# Mutating a nanobody against a bacterial RelE/StbE toxin

The target is a bacterial type II toxin-antitoxin system mRNA interferase toxin of the RelE/StbE family.

Target sequence: MKIFPTSAFKKSFKKLPKEIQKSAIGKDKLFRSDPYSPQIKTHKLKGKLSKFWSYSVSYEYRIVFEFINQQTVIYHDIGTHKVYK

Starting nanobody: QLQLVESGGGLVQAGGSLRLSCTASGRTFMMGWFRQGPGKEREFVARIMVNTGGTYYADSVKGRFTISRDNAKNTLYLQMNSLKSEDTAVYYCAAISTPTGPGEEDYASWGKGTRVTVSS

Predicted starting complex, target first:
């Protein structure tokens, strides 16, 4: 699985507390192995954001992403559950 | 379009083992096994992420069943050990080619099924 972070994702990630950065790295590893793992509560967003997905990094923090094809994912943003475009 | 062909079903005694196979005609994102027992709704058994090998099992089969895949042969396997009478069902191979979700409704391609009967 190939994952391409956007510039927005990279910027948001750098602003996170170090503890949350660590959690994100651990959950990214799990996502790369199994994007549908119950541990990360992956779900599709609704409405106008329906091409986007979200998974949990911690209680409050989520990664917003998009499946491009069978092998490729774009990470769009990371932050609290209000991280919707 | 995507064709899935199961094989390996049959009659087996309780406590026995059986290996199911499913050959796919093309590329997939995720493959899985579902089953439908007599008078029951079809239920999830196990699935595997094709590119990464990540697996997930229904609680009823954990520790007894192993899902695996031979990438060179484009073939999905289900090794069933310690079989019980409640494992009697038609077993279906299913696949997702376009990433959608992990639910039964997300599997767009289905095999015709292979019958497994576990006698006591």
């Amino acid at each position: 699985m190939k994952i391409f972070p956007t510039s927005a994702f990279k910027k948001s990630f750098k602003k996170l507390p170090k503890e949350i950065q660590k959690s994100a790295i651990g959950k990214d590893k799990l996502f790369r192995s199994d994007p549908y793992s119950p541990q990360i509560k992956t779900h599709k967003l609704k409405g106008k954001l329906s091409k986007f997905w979200s998974y949990s990094v911690s209680y409050e923090y989520r990664i917003v992403f998009e499946f491009i094809n069978q092998q490729t994912v774009i990470y769009h943003d990371i932050g609290t559950h209000k991280v919707y475009k | 379009q995507l064709q899935l062909v199961e094989s390996g079903g049959g009659l087996v005694q309780a406590g026995g083992s059986l290996r199911l196979s499913c050959t796919a005609s093309g590329r997939t994102f995720m493959m899985g096994w579902f089953r439908q027992g007599p008078g029951k709704e079809r239920e999830f058994v196990a699935r595997i992420m094709v590119n990464t090998g990540g697996t997930y099992y229904a609680d009823s089969v954990k520790g007894r069943f192993t899902i695996s895949r031979d990438n060179a042969k484009n073939t999905l396997y289900l090794q069933m050990n310690s079989l019980k009478s409640e494992d009697t069902a038609v077993y279906y191979c299913a696949a997702i080619s376009t990433p959608t979700g992990p639910g039964e409704e997300d599997y767009a391609s289905w095999g015709k099924g292979t019958r497994v009967t576990v006698s006591s």

All structures and effects described here are computed predictions, plausible but untested by experiment.

## T28Q and T100S

Q: What do T28Q in the binder's CDR1 loop and T100S in CDR3 do to binding?

A: They strengthen predicted binding, and this mutant becomes the current lead. Before and after, position 28 only grazes target Q70, and position 100 target Y36 and W53. The benefit may be indirect: binder R27 gains a backbone hydrogen bond to Q70 and binder M49 settles against Y36, although binder G101 loses its backbone bond to that tyrosine.

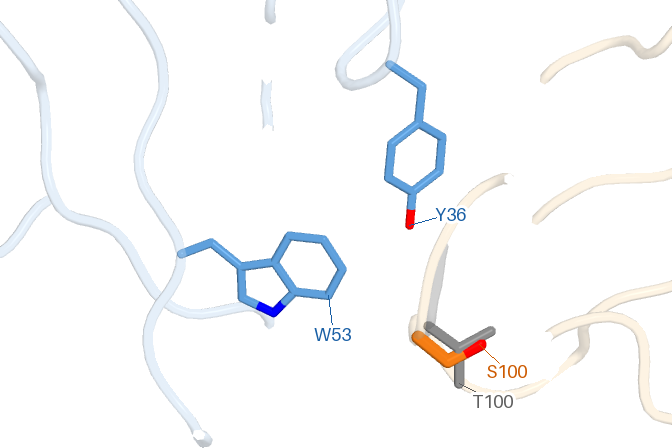
T100S beside target Y36 and W53, with the old side chain gray, the new one orange and target residues blue. Each close-up shows one of several predicted models, with close polar atoms joined by dashes; some don't hold up in repeat predictions, and the text doesn't count them.

## T55Y, P99M and P102M

Q: How does the T55Y, P99M and P102M mutant stack up against the current lead?

A: Far behind in predicted binding, with no reliable placement on the target. In the lead's CDR3, P99 rests on target F67 and N69, and P102 on target Y36, while T55 in CDR2 just brushes target D34. Losing both rigid prolines may loosen CDR3.

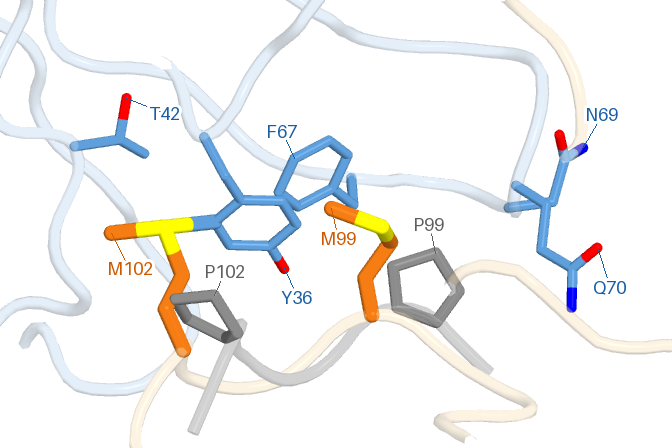
P99M and P102M with target Y36, T42, F67, N69 and Q70.

## I96Q and Y107F

Q: What's the effect of I96Q and Y107F in CDR3?

A: Positive, by prediction, and both are carried forward. I96 makes no lasting contact, whereas Q96 lies against target Y36 and hydrogen-bonds to it, which an isoleucine side chain cannot do. Binder R47 and G101 also gain hydrogen bonds to Y36. Position 107 has no stable contact either way, so Q96 seems the likelier contributor, though it is not tested alone.

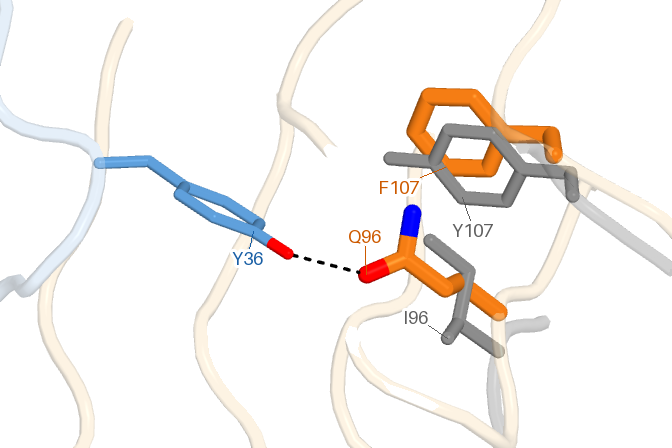
I96Q and Y107F with target Y36.

## F29H and P99A

Q: What do F29H in CDR1 and P99A in CDR3 do to binding?

A: They greatly weaken predicted binding. H29 hydrogen-bonds to target Y36 but gives up F29's contact with target Q70, while A99 still touches target F67. Binder R27 loses its backbone bond to Q70, and binder Q96 its bond to Y36. A smaller, more polar ring may suit this aromatic patch poorly.

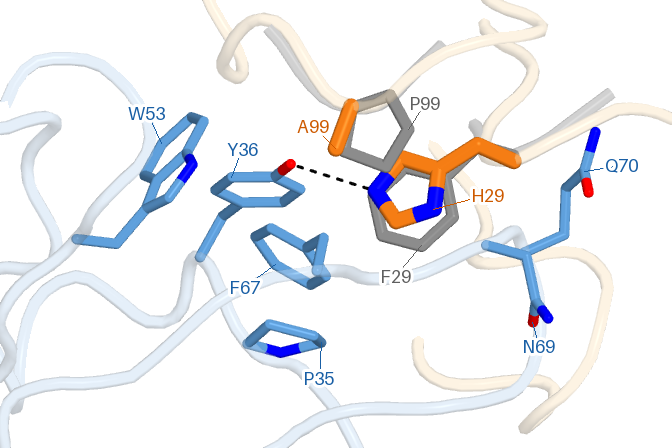
F29H and P99A with target Y36, F67, Q70 and their neighbors.

## N51M and T52L

Q: How does the CDR2 mutant with N51M and T52L compare with the current lead?

A: Roughly level in predicted binding, so the lead stays. The hydrogen bonds from N51 and T52 to the backbones of target Q70 and S33, respectively, disappear. M51 finds no stable partner, but L52 lies against target M1, S33 and P35. Its nonpolar packing may offset the lost bonds.

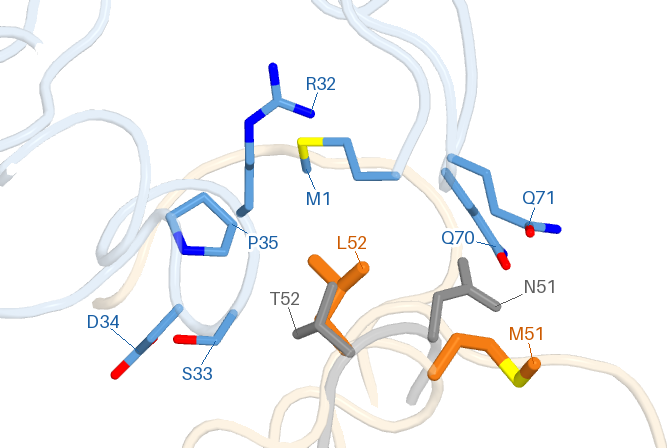
N51M and T52L with target M1, S33, P35, Q70 and their neighbors.

## N51Q and G101M

Q: What's the effect of N51Q in CDR2 and G101M in CDR3?

A: Strongly negative, as modelled. Q51 hydrogen-bonds to target Q71 instead of the backbone of target Q70. M101 reaches target W53 but lacks glycine's backbone bond to target Y36, and binder Q96 loses its bond there too. The loop may need glycine's flexibility to fit around Y36.

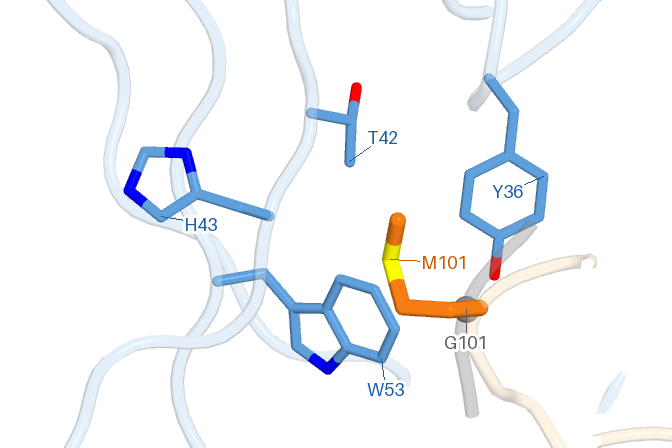
G101M with target Y36, T42, H43 and W53.

## T52R and S100M

Q: What do T52R in CDR2 and S100M in CDR3 do to binding?

A: They sharply weaken computed binding. R52 still touches target S33, but loses threonine's hydrogen bond to it and the packing against target M1 and R32. Binder N51 also lets go of target Q70. M100 keeps the backbone bond to target Y36, so the contacts suggest that the long, charged arginine unsettles CDR2, without clearing methionine of blame.

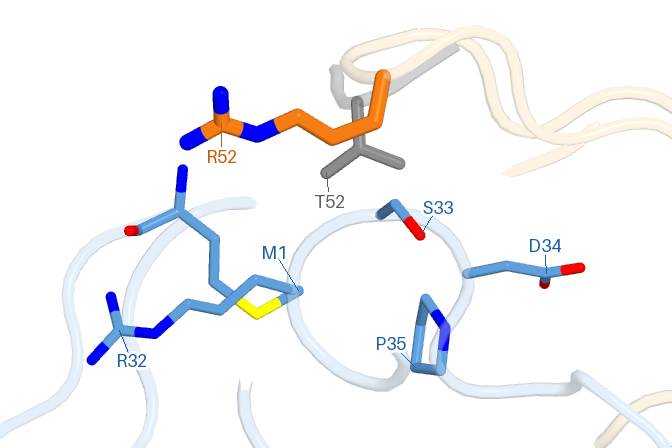
T52R with target M1, R32, S33, D34 and P35.

## G54S, Y56M and T98V

Q: How does the G54S, Y56M and T98V mutant stack up against the current lead?

A: Ahead in predicted binding, and all three mutations join the lead. In CDR2, G54 only skims the target, whereas S54 packs against target D34 and hydrogen-bonds to it. A small hydroxyl suits a carboxylate, which may explain the gain. However, M56 also takes over tyrosine's contact with target P38, and binder F29 adds one with target P35. Position 98 in CDR3 makes no lasting contact either way.

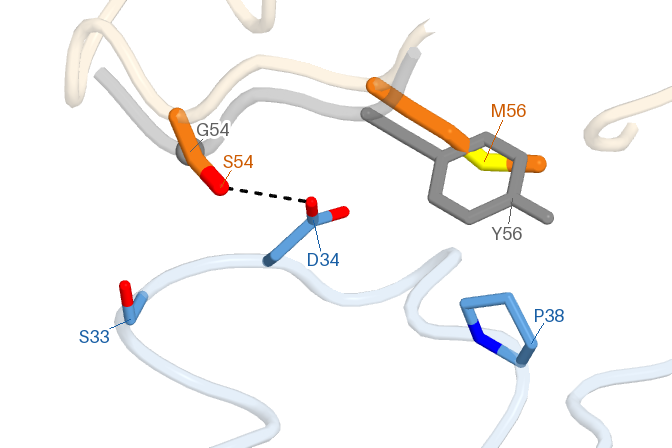
G54S and Y56M with target S33, D34 and P38.

## F29L, G101W and P102I

Q: In brief, what's the effect of F29L, G101W and P102I?

A: Very negative, by prediction, and no dependable complex emerges. In the lead, all three positions engage target Y36, F29 and P102 by packing and G101 through its backbone. Removing the CDR1 ring while adding bulk to CDR3 probably spoils that fit.

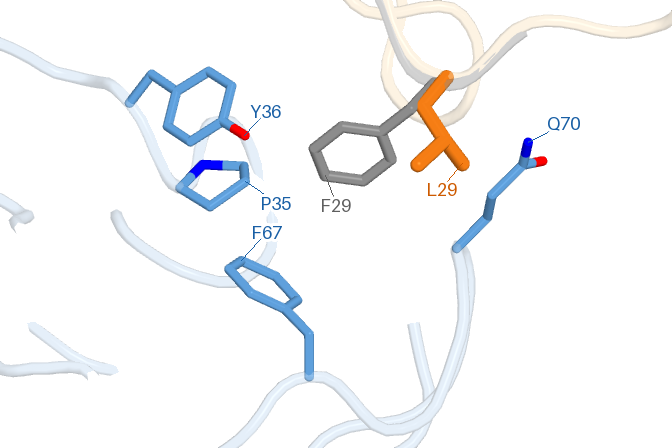
F29L overlaid on the lead's pose, with target P35, Y36, F67 and Q70.

## Q28N and R47F

Q: What do Q28N and R47F do to binding?

A: They weaken modelled binding severely, leaving the binder's placement uncertain. Q28 hardly touches target Q70, but R47, at the edge of CDR2, forms a salt bridge with target D34. Uncharged phenylalanine cannot replace that pairing, which is the likelier cause.

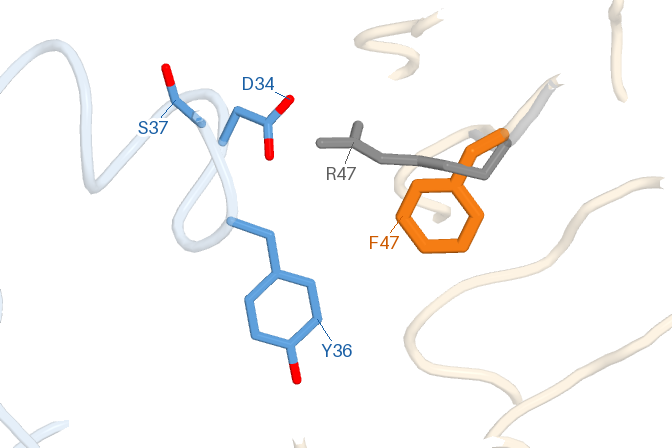
R47F overlaid on the lead's pose, with target D34, Y36 and S37.

## F29D and N51H

Q: Where does the F29D and N51H mutant stand against the current lead?

A: Far behind in predicted binding, without a trustworthy bound structure. In the lead, F29 nestles among target P35, Y36, F67 and Q70, and N51 bonds to the Q70 backbone. Burying a charged aspartate in this largely nonpolar site is probably costly.

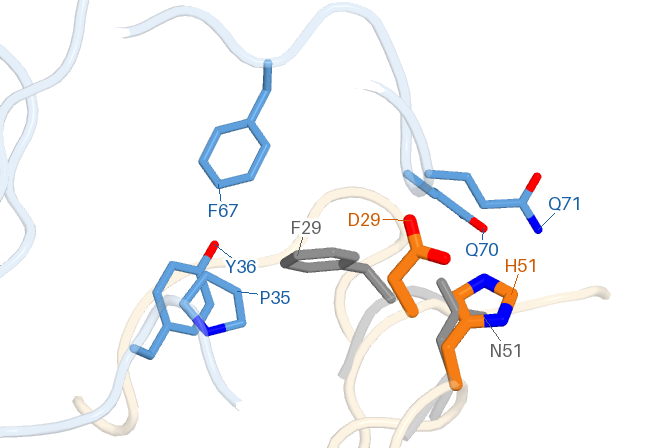
F29D and N51H with target P35, Y36, F67, Q70 and Q71.

## G101P and P102G

Q: What's the effect of swapping CDR3 neighbors through G101P and P102G?

A: Strongly negative for predicted binding. P101 touches target K44 instead of bonding to target Y36, and G102 loses proline's packing against that tyrosine. New contacts, from binder P99 to target W53 and binder E104 to Y36, apparently do not compensate. Proline restricts the backbone and has no amide hydrogen, so the order of these residues likely matters.

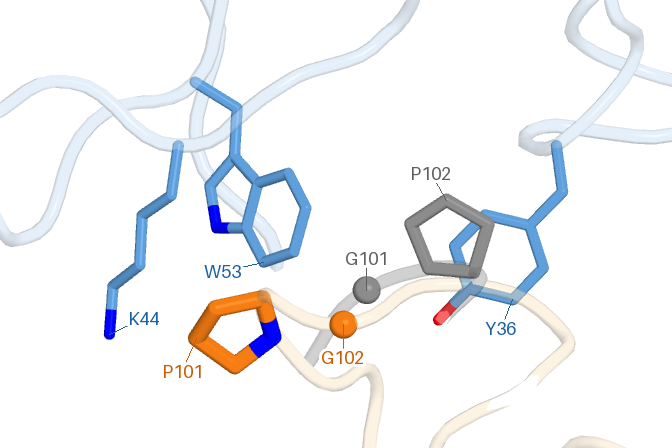
G101P and P102G with target Y36, K44 and W53.

## M56Y, Q96I and S100T

Q: What do M56Y, Q96I and S100T, all returns to starting residues, do to binding?

A: They greatly weaken predicted binding. Y56 still meets target P38, but I96 loses glutamine's packing and hydrogen bond with target Y36, and T100 lacks serine's backbone bond to it. Binder F29 also slips off target P35 and F67. This supports a role for Q96 without isolating it.

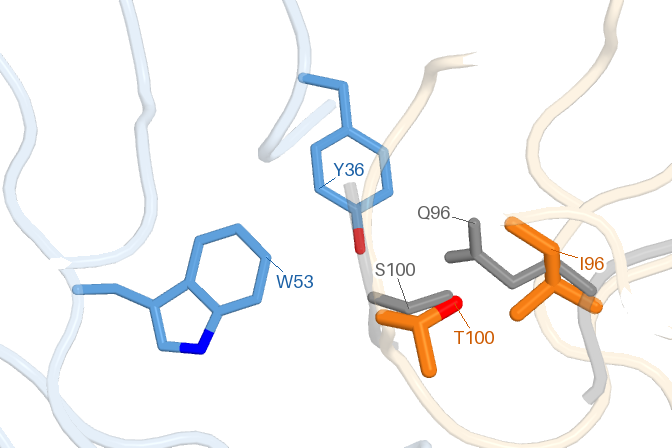
Q96I and S100T with target Y36 and W53.

## Q96Y and P102D

Q: How does the Q96Y and P102D mutant fare against the current lead?

A: It falls far behind in computed binding, with no convincing docked arrangement. Both of the lead's residues lie against target Y36. Tyrosine may be too bulky at position 96, while aspartate puts a charge where proline offers a nonpolar ring.

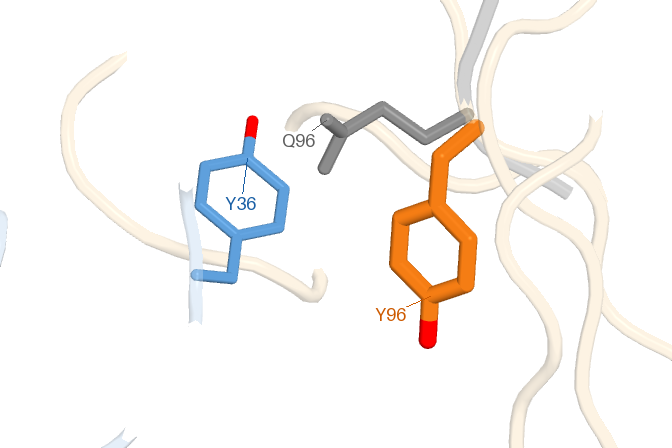
Q96Y overlaid on the lead's pose, with target Y36.

## F29T and P102M

Q: In short, what's the effect of F29T and P102M?

A: Very negative, as predicted, and the binder cannot be placed with confidence. Both mutations remove rings that press on target Y36. Threonine is probably too small to fill phenylalanine's space, and methionine lacks proline's rigidity.

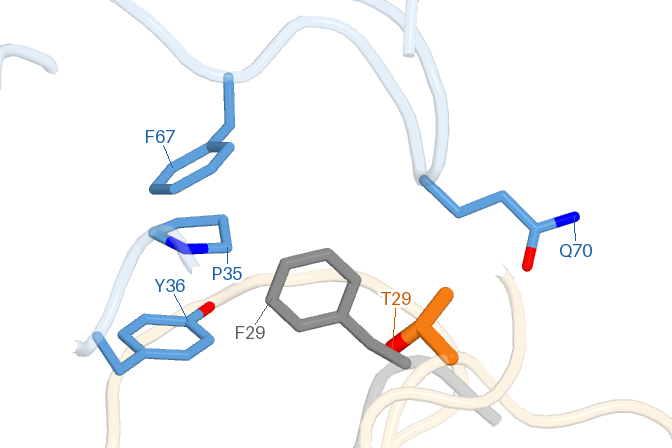
F29T with target P35, Y36, F67 and Q70.

## F29M and N51V

Q: What do F29M and N51V do to binding?

A: They sharply weaken expected binding, and the complex is left in doubt. Valine cannot make N51's side-chain bond to target Q70, but the N51M and T52L mutant tolerates that loss. Suspicion therefore falls on position 29, where a nonpolar chain without a ring may not satisfy target Y36 and F67.

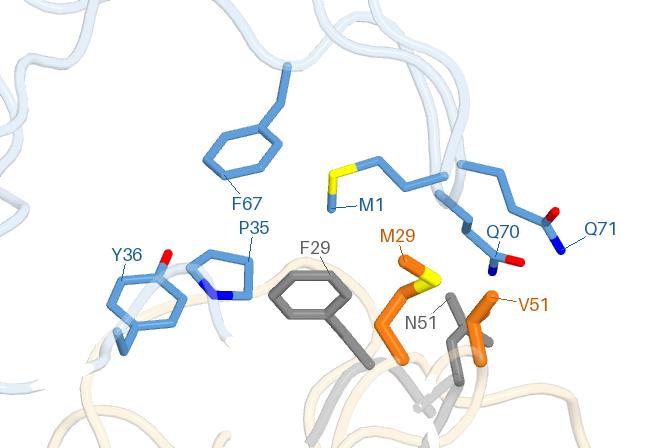
F29M and N51V with target M1, P35, Y36, F67, Q70 and Q71.

## S100V and P102G

Q: How does the S100V and P102G mutant stack up against the current lead?

A: Far behind, by prediction, with no settled position on the target. The lead holds target Y36 with the S100 backbone and the P102 ring. Glycine removes that ring, and branched valine may bend the loop differently.

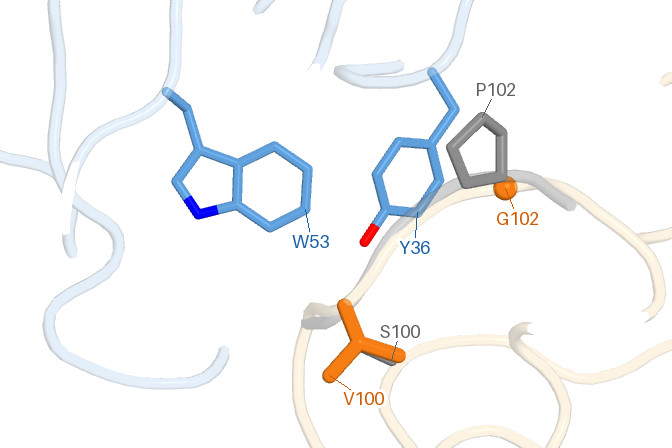
S100V and P102G with target Y36 and W53.

## Q28T and S100T

Q: What's the effect of restoring the starting threonines with Q28T and S100T?

A: Negative, as modelled. T28 still grazes target Q70, and T100 keeps the backbone bond to target Y36. Binder R27, however, loses its backbone bond and packing with Q70. This mirrors the first mutant and suggests that the Q28 and S100 pair helps position R27.

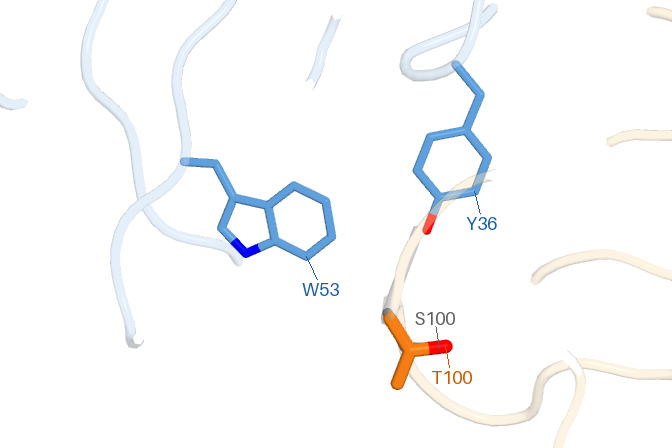
S100T with target Y36 and W53.

## F29V and S100W

Q: What do F29V and S100W do to binding?

A: They greatly weaken predicted binding and yield no credible complex. Valine probably cannot span F29's site across target P35, Y36, F67 and Q70, and tryptophan may crowd the place where the S100 backbone bonds to Y36.

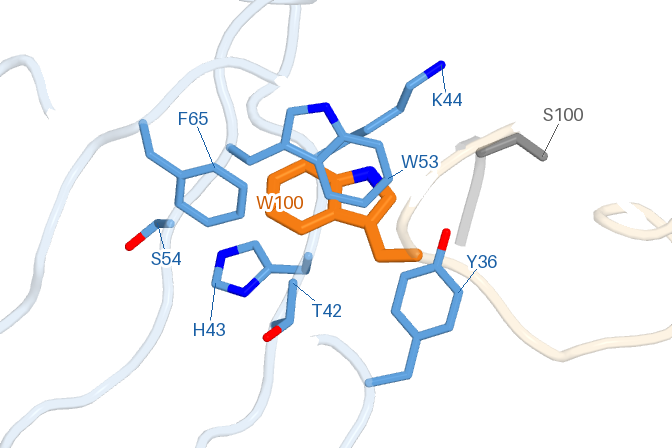
S100W overlaid on the lead's pose, with target Y36, K44, W53, F65 and their neighbors.

## The final design

The best design is the lead formed by G54S, Y56M and T98V, which also carries T28Q, T100S, I96Q and Y107F. Its predicted binding is far better than the starting nanobody's, and its interface is modelled with confidence.

Final sequence: QLQLVESGGGLVQAGGSLRLSCTASGRQFMMGWFRQGPGKEREFVARIMVNTGSTMYADSVKGRFTISRDNAKNTLYLQMNSLKSEDTAVYYCAAQSVPSGPGEEDFASWGKGTRVTVSS

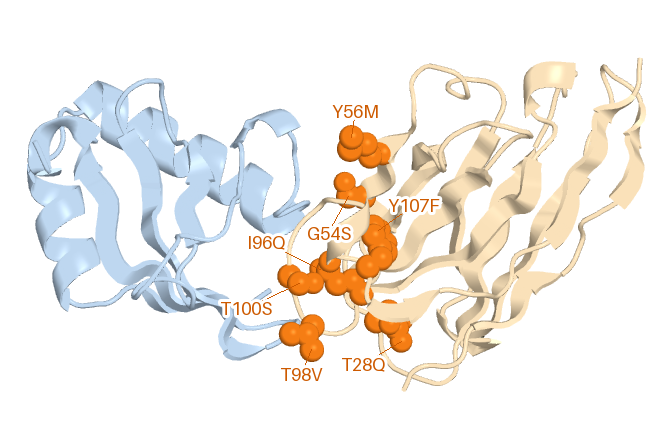
The whole final complex, with the target pale blue, the binder pale orange and side chains that differ from the start as orange spheres.

## What this target wants from a binder

The predictions favor a binder that surrounds Y36 in the target's loop. Binder F29, M30, M49 and P102 supply nonpolar packing, while Q96 and the backbones of S100 and G101 supply hydrogen bonds. The preferred pattern is a nonpolar aromatic ring at binder position 29, glutamine at 96, and a compact serine, glycine and proline at 100 to 102.

Nearby, target D34 pairs with a positive charge at binder position 47 and a small hydroxyl at 54. Binder P99 covers F67 on a target strand, and binder R27, N51 and S97 hydrogen-bond to target Q70. There seems to be some freedom at binder positions 51 and 52, where methionine and leucine together are tolerated.

The predictions argue against replacing binder F29, removing the R47 charge, disturbing G101 or the CDR3 prolines, enlarging S100, or placing arginine at 52. Because every mutant combines mutations, each of these single-position preferences remains an inference.